User: The target is the CGNR zinc finger domain-containing protein from Nocardia. Structures and rankings here are all computed, resting on how a prediction model judges the interface, and nothing has been measured in a lab.
Target sequence: MTMEGRPEPVQQLVAFINTRHCPDGDDVLADGRAPGWLATWLGRDDAELSVEPDALLALRNLREGMRELAAANNGQQSDTDVIQGAATVLASAPVILQLGDNQQGPHLVADSAADPARHAVAAVAQSYLTVRASGDWARVKSCAAADCRWVYFDTSRNRSRRWCDMTNCGNRAKNRTWRERVRSGEHAD
Starting binder, the first baseline: NLEKFKKTLKYFKYAVKKVEKVLKKMEEGDADKDSYYEVFNYLQHIEYFFNRLIYLAQEELKQ

Predicted structure:
């Protein structure tokens, strides 16, 4: 039996973090798109899914803390207040370990799965723990270009990829560093 | 509005071009593991901007 339609844990986690496009401030979790996006991402078919504004804020805080953890994987300084914001959301949303059966192994579920926000927090927690257990977490990175911060999966052999797109983001970051060295009187070489 | 739509379309087209570029390299026998994962990362961009295009079009129809 195949498990159709289930997102791969890295893809599920990365898609959640990338609900904000930092260069232009577009945020799927901050406007009328949020209920539909969450329903699709969670695999729910609630006809009129609704999420309270403070629950959406909590989900955005969780997202940004996870982005900060991904930035740390890319050698960037982390804002510990932002990371603590995510930890607070996780601590406020208990999960229950279910042993599963022979077809599905152990997995985490929300303490109140009917609540879409609690379901979303549990899905992030499950995806995160699965990605860490597989050893892949260190490859989940936020783009090193300060004006980008898109989260991507670094599959390079030595885990050294620093930008989501070398041609665009990589060149902009290198050109900024070179210009700053020239302005300060240092040679770029 | 229309400017947001056009800017979103530019992001989408860029991601598609990047996928095409990587696929061309794979056809020429230059593909490696990094090339395949590059396609995956750009598919994430394509999905994001495609859904934004749908959203913006739907908002125009509601006006």
């Amino acid at each position: 039996m195949t498990m159709e339609g289930r997102p791969e844990p890295v893809q599920q986690l990365v898609a959640f973090i990338n609900t904000r496009h930092c260069p232009d401030g577009d945020d799927v979790l901050a406007d009328g798109r949020a209920p539909g996006w969450l329903a699709t991402w969670l695999g729910r078919d609630d006809a009129e899914l609704s999420v309270e504004p403070d629950a959406l804020l909590a989900l955005r805080n969780l997202r940004e803390g996870m982005r900060e953890l991904a930035a740390a994987n890319n050698g960037q300084q982390s804002d510990t207040d932002v990371i603590q914001g995510a930890a607070t959301v996780l601590a406020s949303a208990p999960v229950i370990l279910q042993l599963g059966d022979n077809q599905q192994g152990p997995h985490l579920v929300a303490d109140s799965a009917a609540d879409p926000a609690r379901h979303a927090v549990a899905a992030v927690a499950q995806s995160y723990l699965t990605v860490r257990a597989s050893g892949d977490w260190a490859r989940v990175k936020s783009c090193a270009a300060a004006d980008c911060r898109w989260v991507y999966f670094d599959t390079s052999r030595n885990r050294s990829r620093r930008w989501c797109d070398m041609t665009n983001c990589g060149n902009r970051a290198k050109n900024r560093t070179w210009r700053e060295r020239v302005r300060s009187g240092e040679h770029a070489d | 509005n229309l400017e947001k739509f056009k800017k979103t379309l530019k992001y989408f087209k860029y991601a598609v071009k990047k996928v095409e570029k990587v696929l061309k390299k794979m056809e020429e026998g230059d593909a490696d593991k990094d090339s395949y994962y590059e396609v995956f990362n750009y598919l994430q961009h394509i999905e994001y901007f495609f859904n934004r295009l749908i959203y913006l079009a739907q908002e125009e129809l509601k006006q």
The first design puts histidine in place of Tyr55, on the binder's second helix. How does it fare?

Advisor: It ranks level with the baseline, so Tyr55 stays. Tyrosine packs against the target's Arg33 here, and histidine does the same. Both side chains are flat aromatic rings, which may be why the model sees little to choose between them.

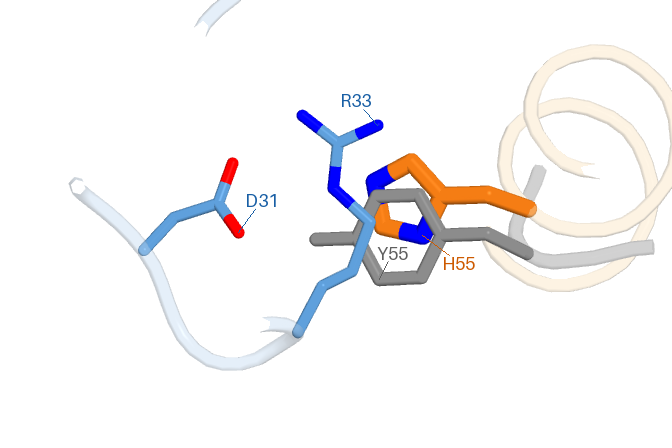
Histidine in place of the binder's Tyr55, near target Asp31 and Arg33, with the old side chain in gray, the new one in orange and the target in blue. Each close-up shows one of several predicted models, with close polar atoms joined by dashes; the text counts only contacts that most of the models share.

User: The next design makes two swaps on helix 2: methionine in place of Tyr37 and leucine in place of Phe40. What happens?

Advisor: Predicted binding is stronger, and both swaps join the baseline. Tyr37 had only a marginal contact with the target's Thr155, whereas Met37 packs on Val10 and Phe153. Leu40 keeps Phe40's packing on the target's Gln11, and the binder's Gln44 gains an H-bond to that same Gln11. Flexible, greasy methionine probably suits the hydrophobic pair it now meets, but the swaps came together, so neither can claim the gain.

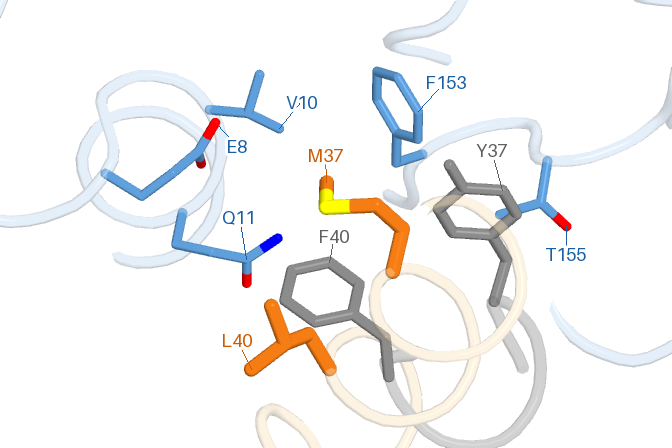
Methionine in place of Tyr37 and leucine in place of Phe40, with target Glu8, Val10, Gln11, Phe153 and Thr155.

User: On helix 1, Tyr14 H-bonds to the target's Asp165 and Thr167 and packs on Asp165. What about histidine in place of Tyr14?

Advisor: Computed binding is about the same, and the baseline is unchanged. His14 keeps the H-bond and the packing at Asp165 but loses the H-bond to Thr167. Histidine is also a polar ring, so it can plausibly stand in for tyrosine beside an acidic residue.

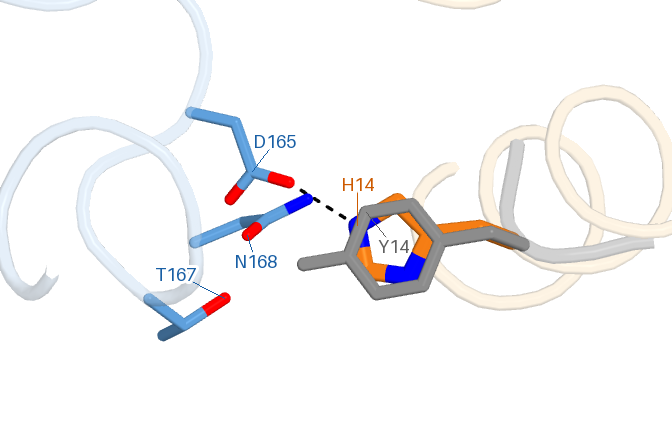
Histidine in place of the binder's Tyr14, with target Asp165, Thr167 and Asn168.

User: One turn further along helix 1, Lys18 forms a salt bridge with Asp165 and an H-bond to Thr167. What does methionine in place of Lys18 do?

Advisor: It makes no real difference to the ranking, and Lys18 stays. Met18 has no charge to offer and hardly contacts Asp165. Meanwhile the binder's Tyr42 picks up an H-bond to Asp165 and packs on it, which may offset the lost salt bridge.

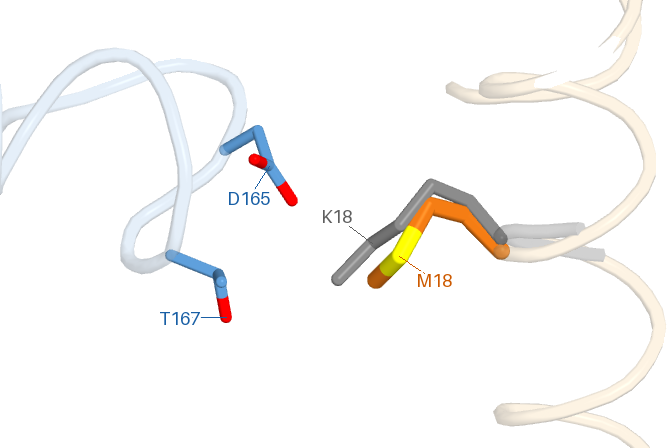
Methionine in place of the binder's Lys18, with target Asp165 and Thr167.

User: Now a pair: serine in place of Lys18, and phenylalanine in place of Gln44 on helix 2. Where does that design land?

Advisor: It ranks lower, so neither swap is kept. Ser18 has an H-bond to Asp165 in place of the salt bridge. Gln44 had H-bonded to the side chain and backbone of the target's Gln11 and packed on Val14 and Ala15; Phe44 only packs on Gln11. Nearby, Met37 trades Val10 for Thr155, and Leu40 loses its packing on Gln11. Losing polar contacts at both positions may contribute, but this design can't say which swap matters more.

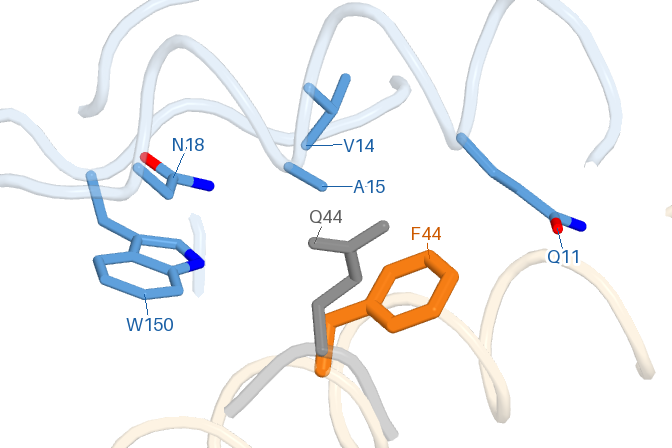
Phenylalanine in place of Gln44, from the design that also changes Lys18, with target Gln11, Val14, Ala15, Asn18 and Trp150.

User: Back to position 14. How about arginine in place of Tyr14?

Advisor: Again the ranking barely moves, and tyrosine remains in the baseline. Arg14 gives up the contacts with Asp165 and Thr167 and packs on the target's Asn168 instead. A positive charge near Asp165 sounds attractive, yet no salt bridge appears in the model. The contacts alone don't explain why so different an arrangement comes out even.

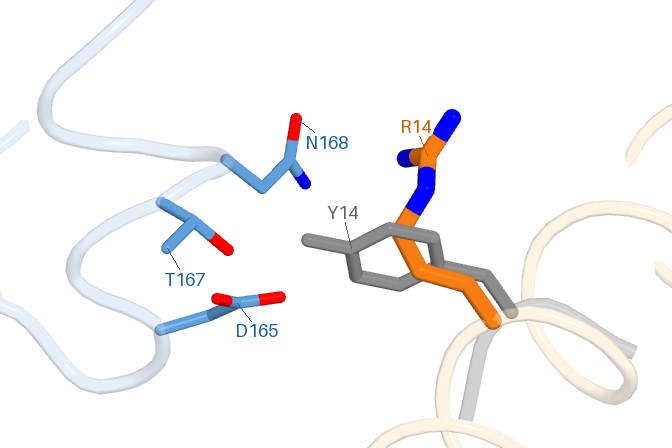
Arginine in place of the binder's Tyr14, with target Asp165, Thr167 and Asn168.

User: His45 on helix 2 H-bonds to the target's Trp150 and packs on it. What does lysine in place of His45 do?

Advisor: Computed binding goes up, and Lys45 enters the baseline. Lysine still packs on Trp150 but without the H-bond, so the listed contacts don't account for the gain. Lysine's long chain can lie along an aromatic ring, which at least fits the packing that remains.

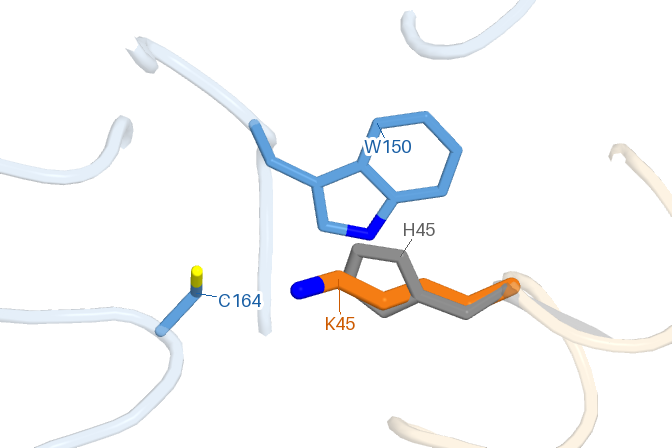
Lysine in place of the binder's His45, with target Trp150 and Cys164.

User: Take phenylalanine in place of Gln44 by itself, with Lys18 left alone. What then?

Advisor: Predicted binding is weaker, and Gln44 stays. With this swap isolated, the cost can be pinned to position 44. Both H-bonds to Gln11 go, as does the packing on Val14 and Ala15, leaving Phe44 packed on Gln11 only. Leu40 also loses its contact with Gln11. Phenylalanine cannot H-bond through its side chain, a likely handicap opposite a polar glutamine.

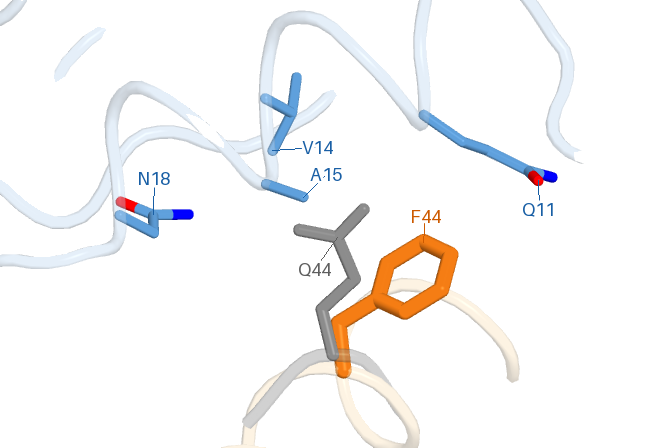
Phenylalanine in place of the binder's Gln44, with target Gln11, Val14, Ala15 and Asn18.

User: Another double swap on helix 2: methionine in place of Glu38 and tyrosine in place of Phe49. Glu38 has a salt bridge with the target's Arg161 and an H-bond to Thr155, while Phe49 packs on His21. How does it rank?

Advisor: Lower than the baseline, which carries on without either swap. Met38 packs on Thr155 but loses the salt bridge and the H-bond. Tyr49 keeps the packing on His21 and adds an H-bond there, while Tyr48 loses its packing on Thr19 and an H-bond to His21's backbone. Tyr42 also loses an H-bond to the backbone of Cys164. The missing negative charge opposite Arg161 is a reasonable suspect, but the two swaps were never separated.

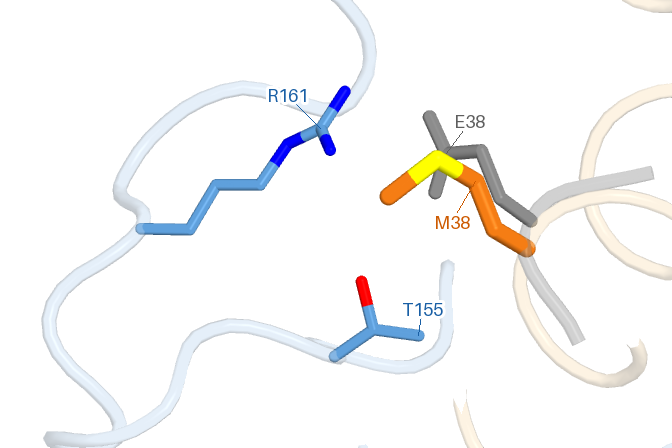
Methionine in place of Glu38, from the design that also changes Phe49, with target Thr155 and Arg161.

User: What about methionine in place of Lys18 together with glycine in place of Phe50, a helix 2 residue with no steady target contact?

Advisor: The design ranks about even, and the baseline keeps both original residues. Met18 loses the salt bridge with Asp165, and Tyr42 again packs on that aspartate. Tyr14's H-bond to Thr167 and Tyr42's to the backbone of Cys164 disappear. Since Phe50 doesn't steadily touch the target, its removal costs no direct contact; glycine can loosen a helix, but no such penalty shows in this ranking.

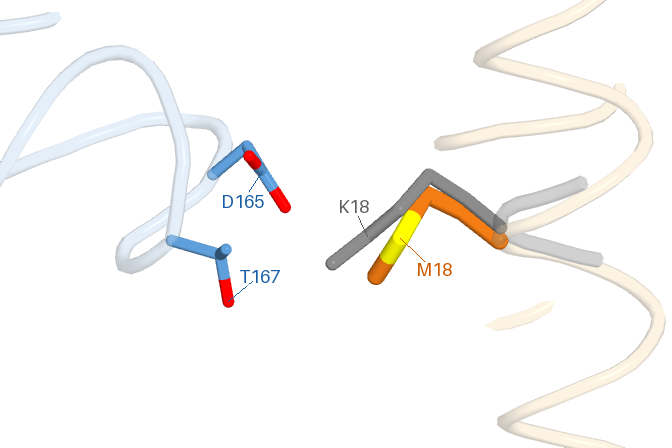
Methionine in place of Lys18, from the design that also changes Phe50, with target Asp165 and Thr167.

User: Does tryptophan in place of Tyr55 change anything?

Advisor: Hardly: predicted binding is on a par with the baseline, and Tyr55 stays. Trp55 packs on the target's Arg33 just as tyrosine does. The larger ring seems to bring no extra benefit, perhaps because the contact it makes is the same one.

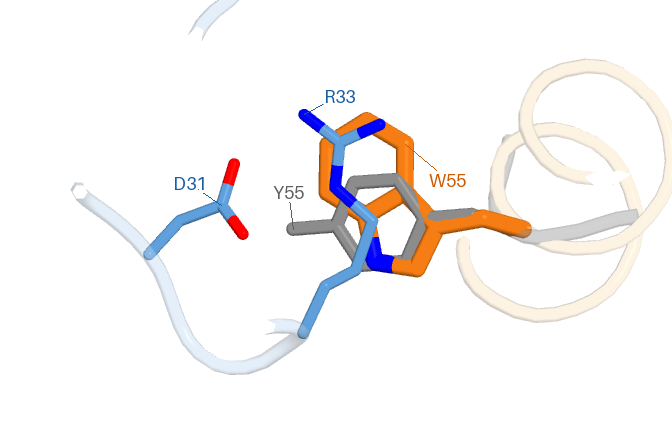
Tryptophan in place of the binder's Tyr55, with target Asp31 and Arg33.

User: Near the start of helix 2, Asp34 sits at the edge of the target's Thr155. What of glutamate in place of Asp34?

Advisor: It comes out level, and Asp34 is retained. Glutamate carries the same negative charge on a slightly longer chain, and it too only grazes Thr155. With charge and contact both preserved, a flat result is unsurprising.

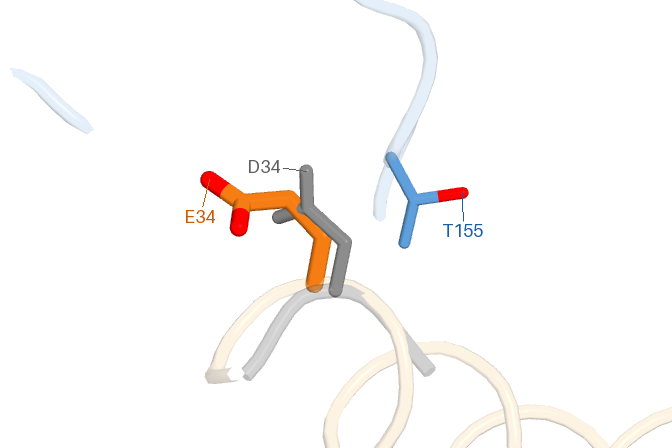
Glutamate in place of the binder's Asp34, with target Thr155.

User: And valine in place of Tyr55?

Advisor: This one ranks lower, so Tyr55 holds its place. Val55 still packs on Arg33, but the binder's Tyr48 loses its packing on Thr19 and Val28 and an H-bond to the backbone of Asp26. Histidine and tryptophan both held level here, so the likely problem is valine's small side chain without an aromatic ring.

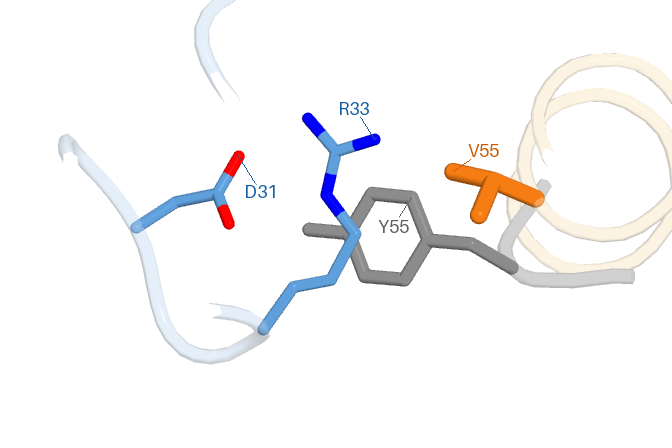
Valine in place of the binder's Tyr55, with target Asp31 and Arg33.

User: Next, serine in place of Leu40 and phenylalanine in place of Lys45, both on helix 2. What does the model say?

Advisor: Computed binding goes down, and Leu40 and Lys45 remain. Ser40 swaps packing on Gln11 for an H-bond to it. Phe45 packs on Trp150 and also reaches Met166 and Thr167, so it makes more contacts than lysine did. Tyr14, however, leaves Asp165 for Met166 and Thr167, losing its H-bonds. That rearrangement may cancel what Phe45 gains, though the blame can't be split between the swaps.

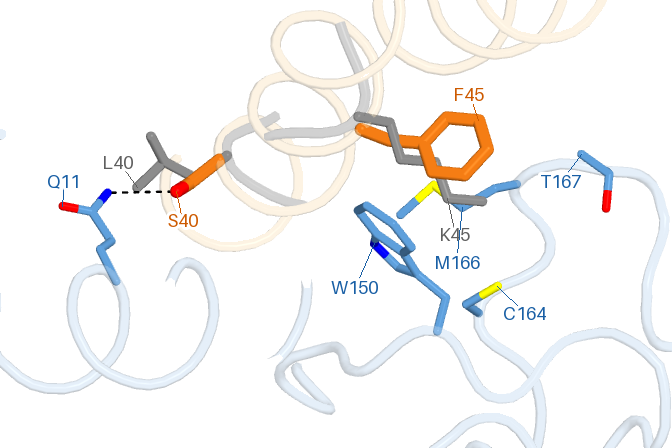
Serine in place of Leu40 and phenylalanine in place of Lys45, with target Gln11, Trp150, Cys164, Met166 and Thr167.

User: What does phenylalanine in place of Tyr14 show?

Advisor: The ranking is essentially unchanged, and tyrosine stays. This swap removes only the hydroxyl group, and with it the H-bonds to Asp165 and Thr167. Phe14 still packs on Asp165 and Asn168, so those H-bonds seem to add little in the model.

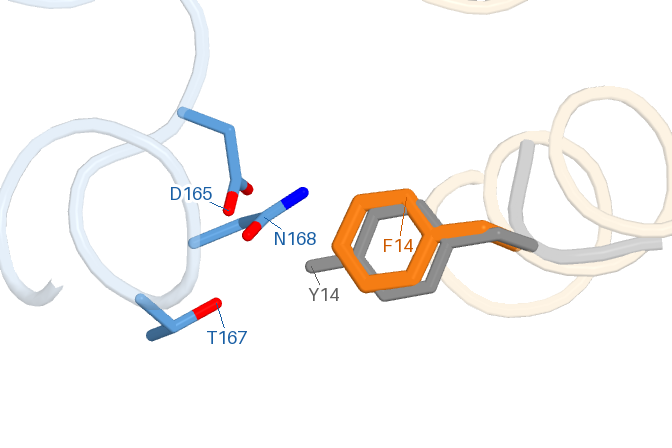
Phenylalanine in place of the binder's Tyr14, with target Asp165, Thr167 and Asn168.

User: Lys33, at the start of helix 2, has no steady contact with the target. What does arginine in place of Lys33 do?

Advisor: Predicted binding is stronger, and Arg33 joins the baseline. It forms salt bridges with the target's Glu8 and Asp136, although it also sits near the like-charged Arg139. The binder's Asp34 now forms a salt bridge with that Arg139 and packs on Thr155. Tyr14 and Tyr42 each lose an H-bond, to Thr167 and to the backbone of Cys164. The new charge pairs probably outweigh those losses.

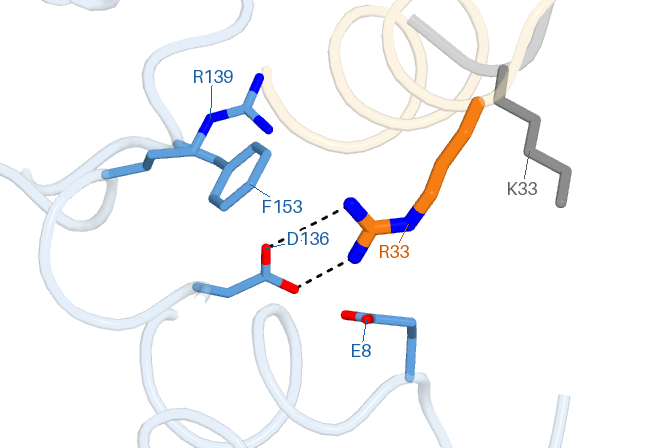
Arginine in place of the binder's Lys33, with target Glu8, Asp136, Arg139 and Phe153.

User: Which design is the overall best, then?

Advisor: The one just described, carrying Arg33, Met37, Leu40 and Lys45. It ranks far higher than the starting design, and its interface is predicted with confidence, though whether it really binds is unknown.
Final binder: NLEKFKKTLKYFKYAVKKVEKVLKKMEEGDADRDSYMEVLNYLQKIEYFFNRLIYLAQEELKQ

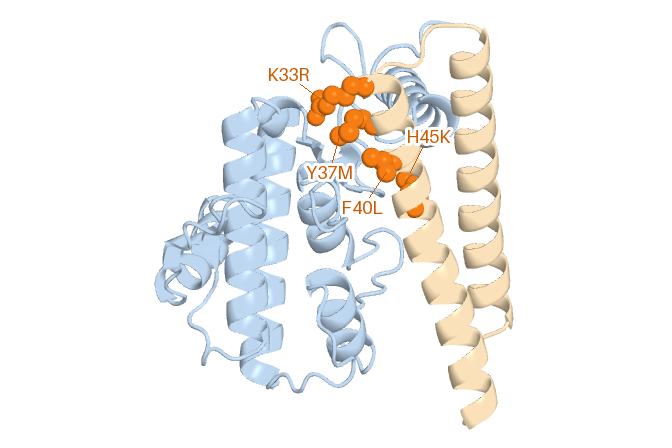
The whole final complex, with the target in pale blue, the binder in pale orange and the side chains that differ from the start as orange spheres.

User: So what does this target want from a binder?

Advisor: The predictions favor a second helix that does most of the work, with each side chain matched to its neighbor. At position 33, arginine can pair with the target's acidic Glu8 and Asp136. Position 44 wants a polar side chain such as glutamine for Gln11; phenylalanine is best avoided. Position 55 favors an aromatic ring against Arg33, be it tyrosine, histidine or tryptophan, over small valine.

Lysine beats histidine at position 45, beside Trp150, for reasons the contacts leave open. Methionine at 37 and leucine at 40 are favored as a pair, next to Val10, Phe153 and Gln11. Keeping Glu38 opposite Arg161 looks prudent, but its loss was tested only alongside a change at Phe49. Likewise, serine at 40 and phenylalanine at 45 fared badly only together.

Helix 1 is more forgiving. Position 14 tolerates tyrosine, histidine, arginine or phenylalanine, and methionine can replace Lys18 despite losing the salt bridge with Asp165. Effort there is predicted to pay less than good charge and polar matches along helix 2.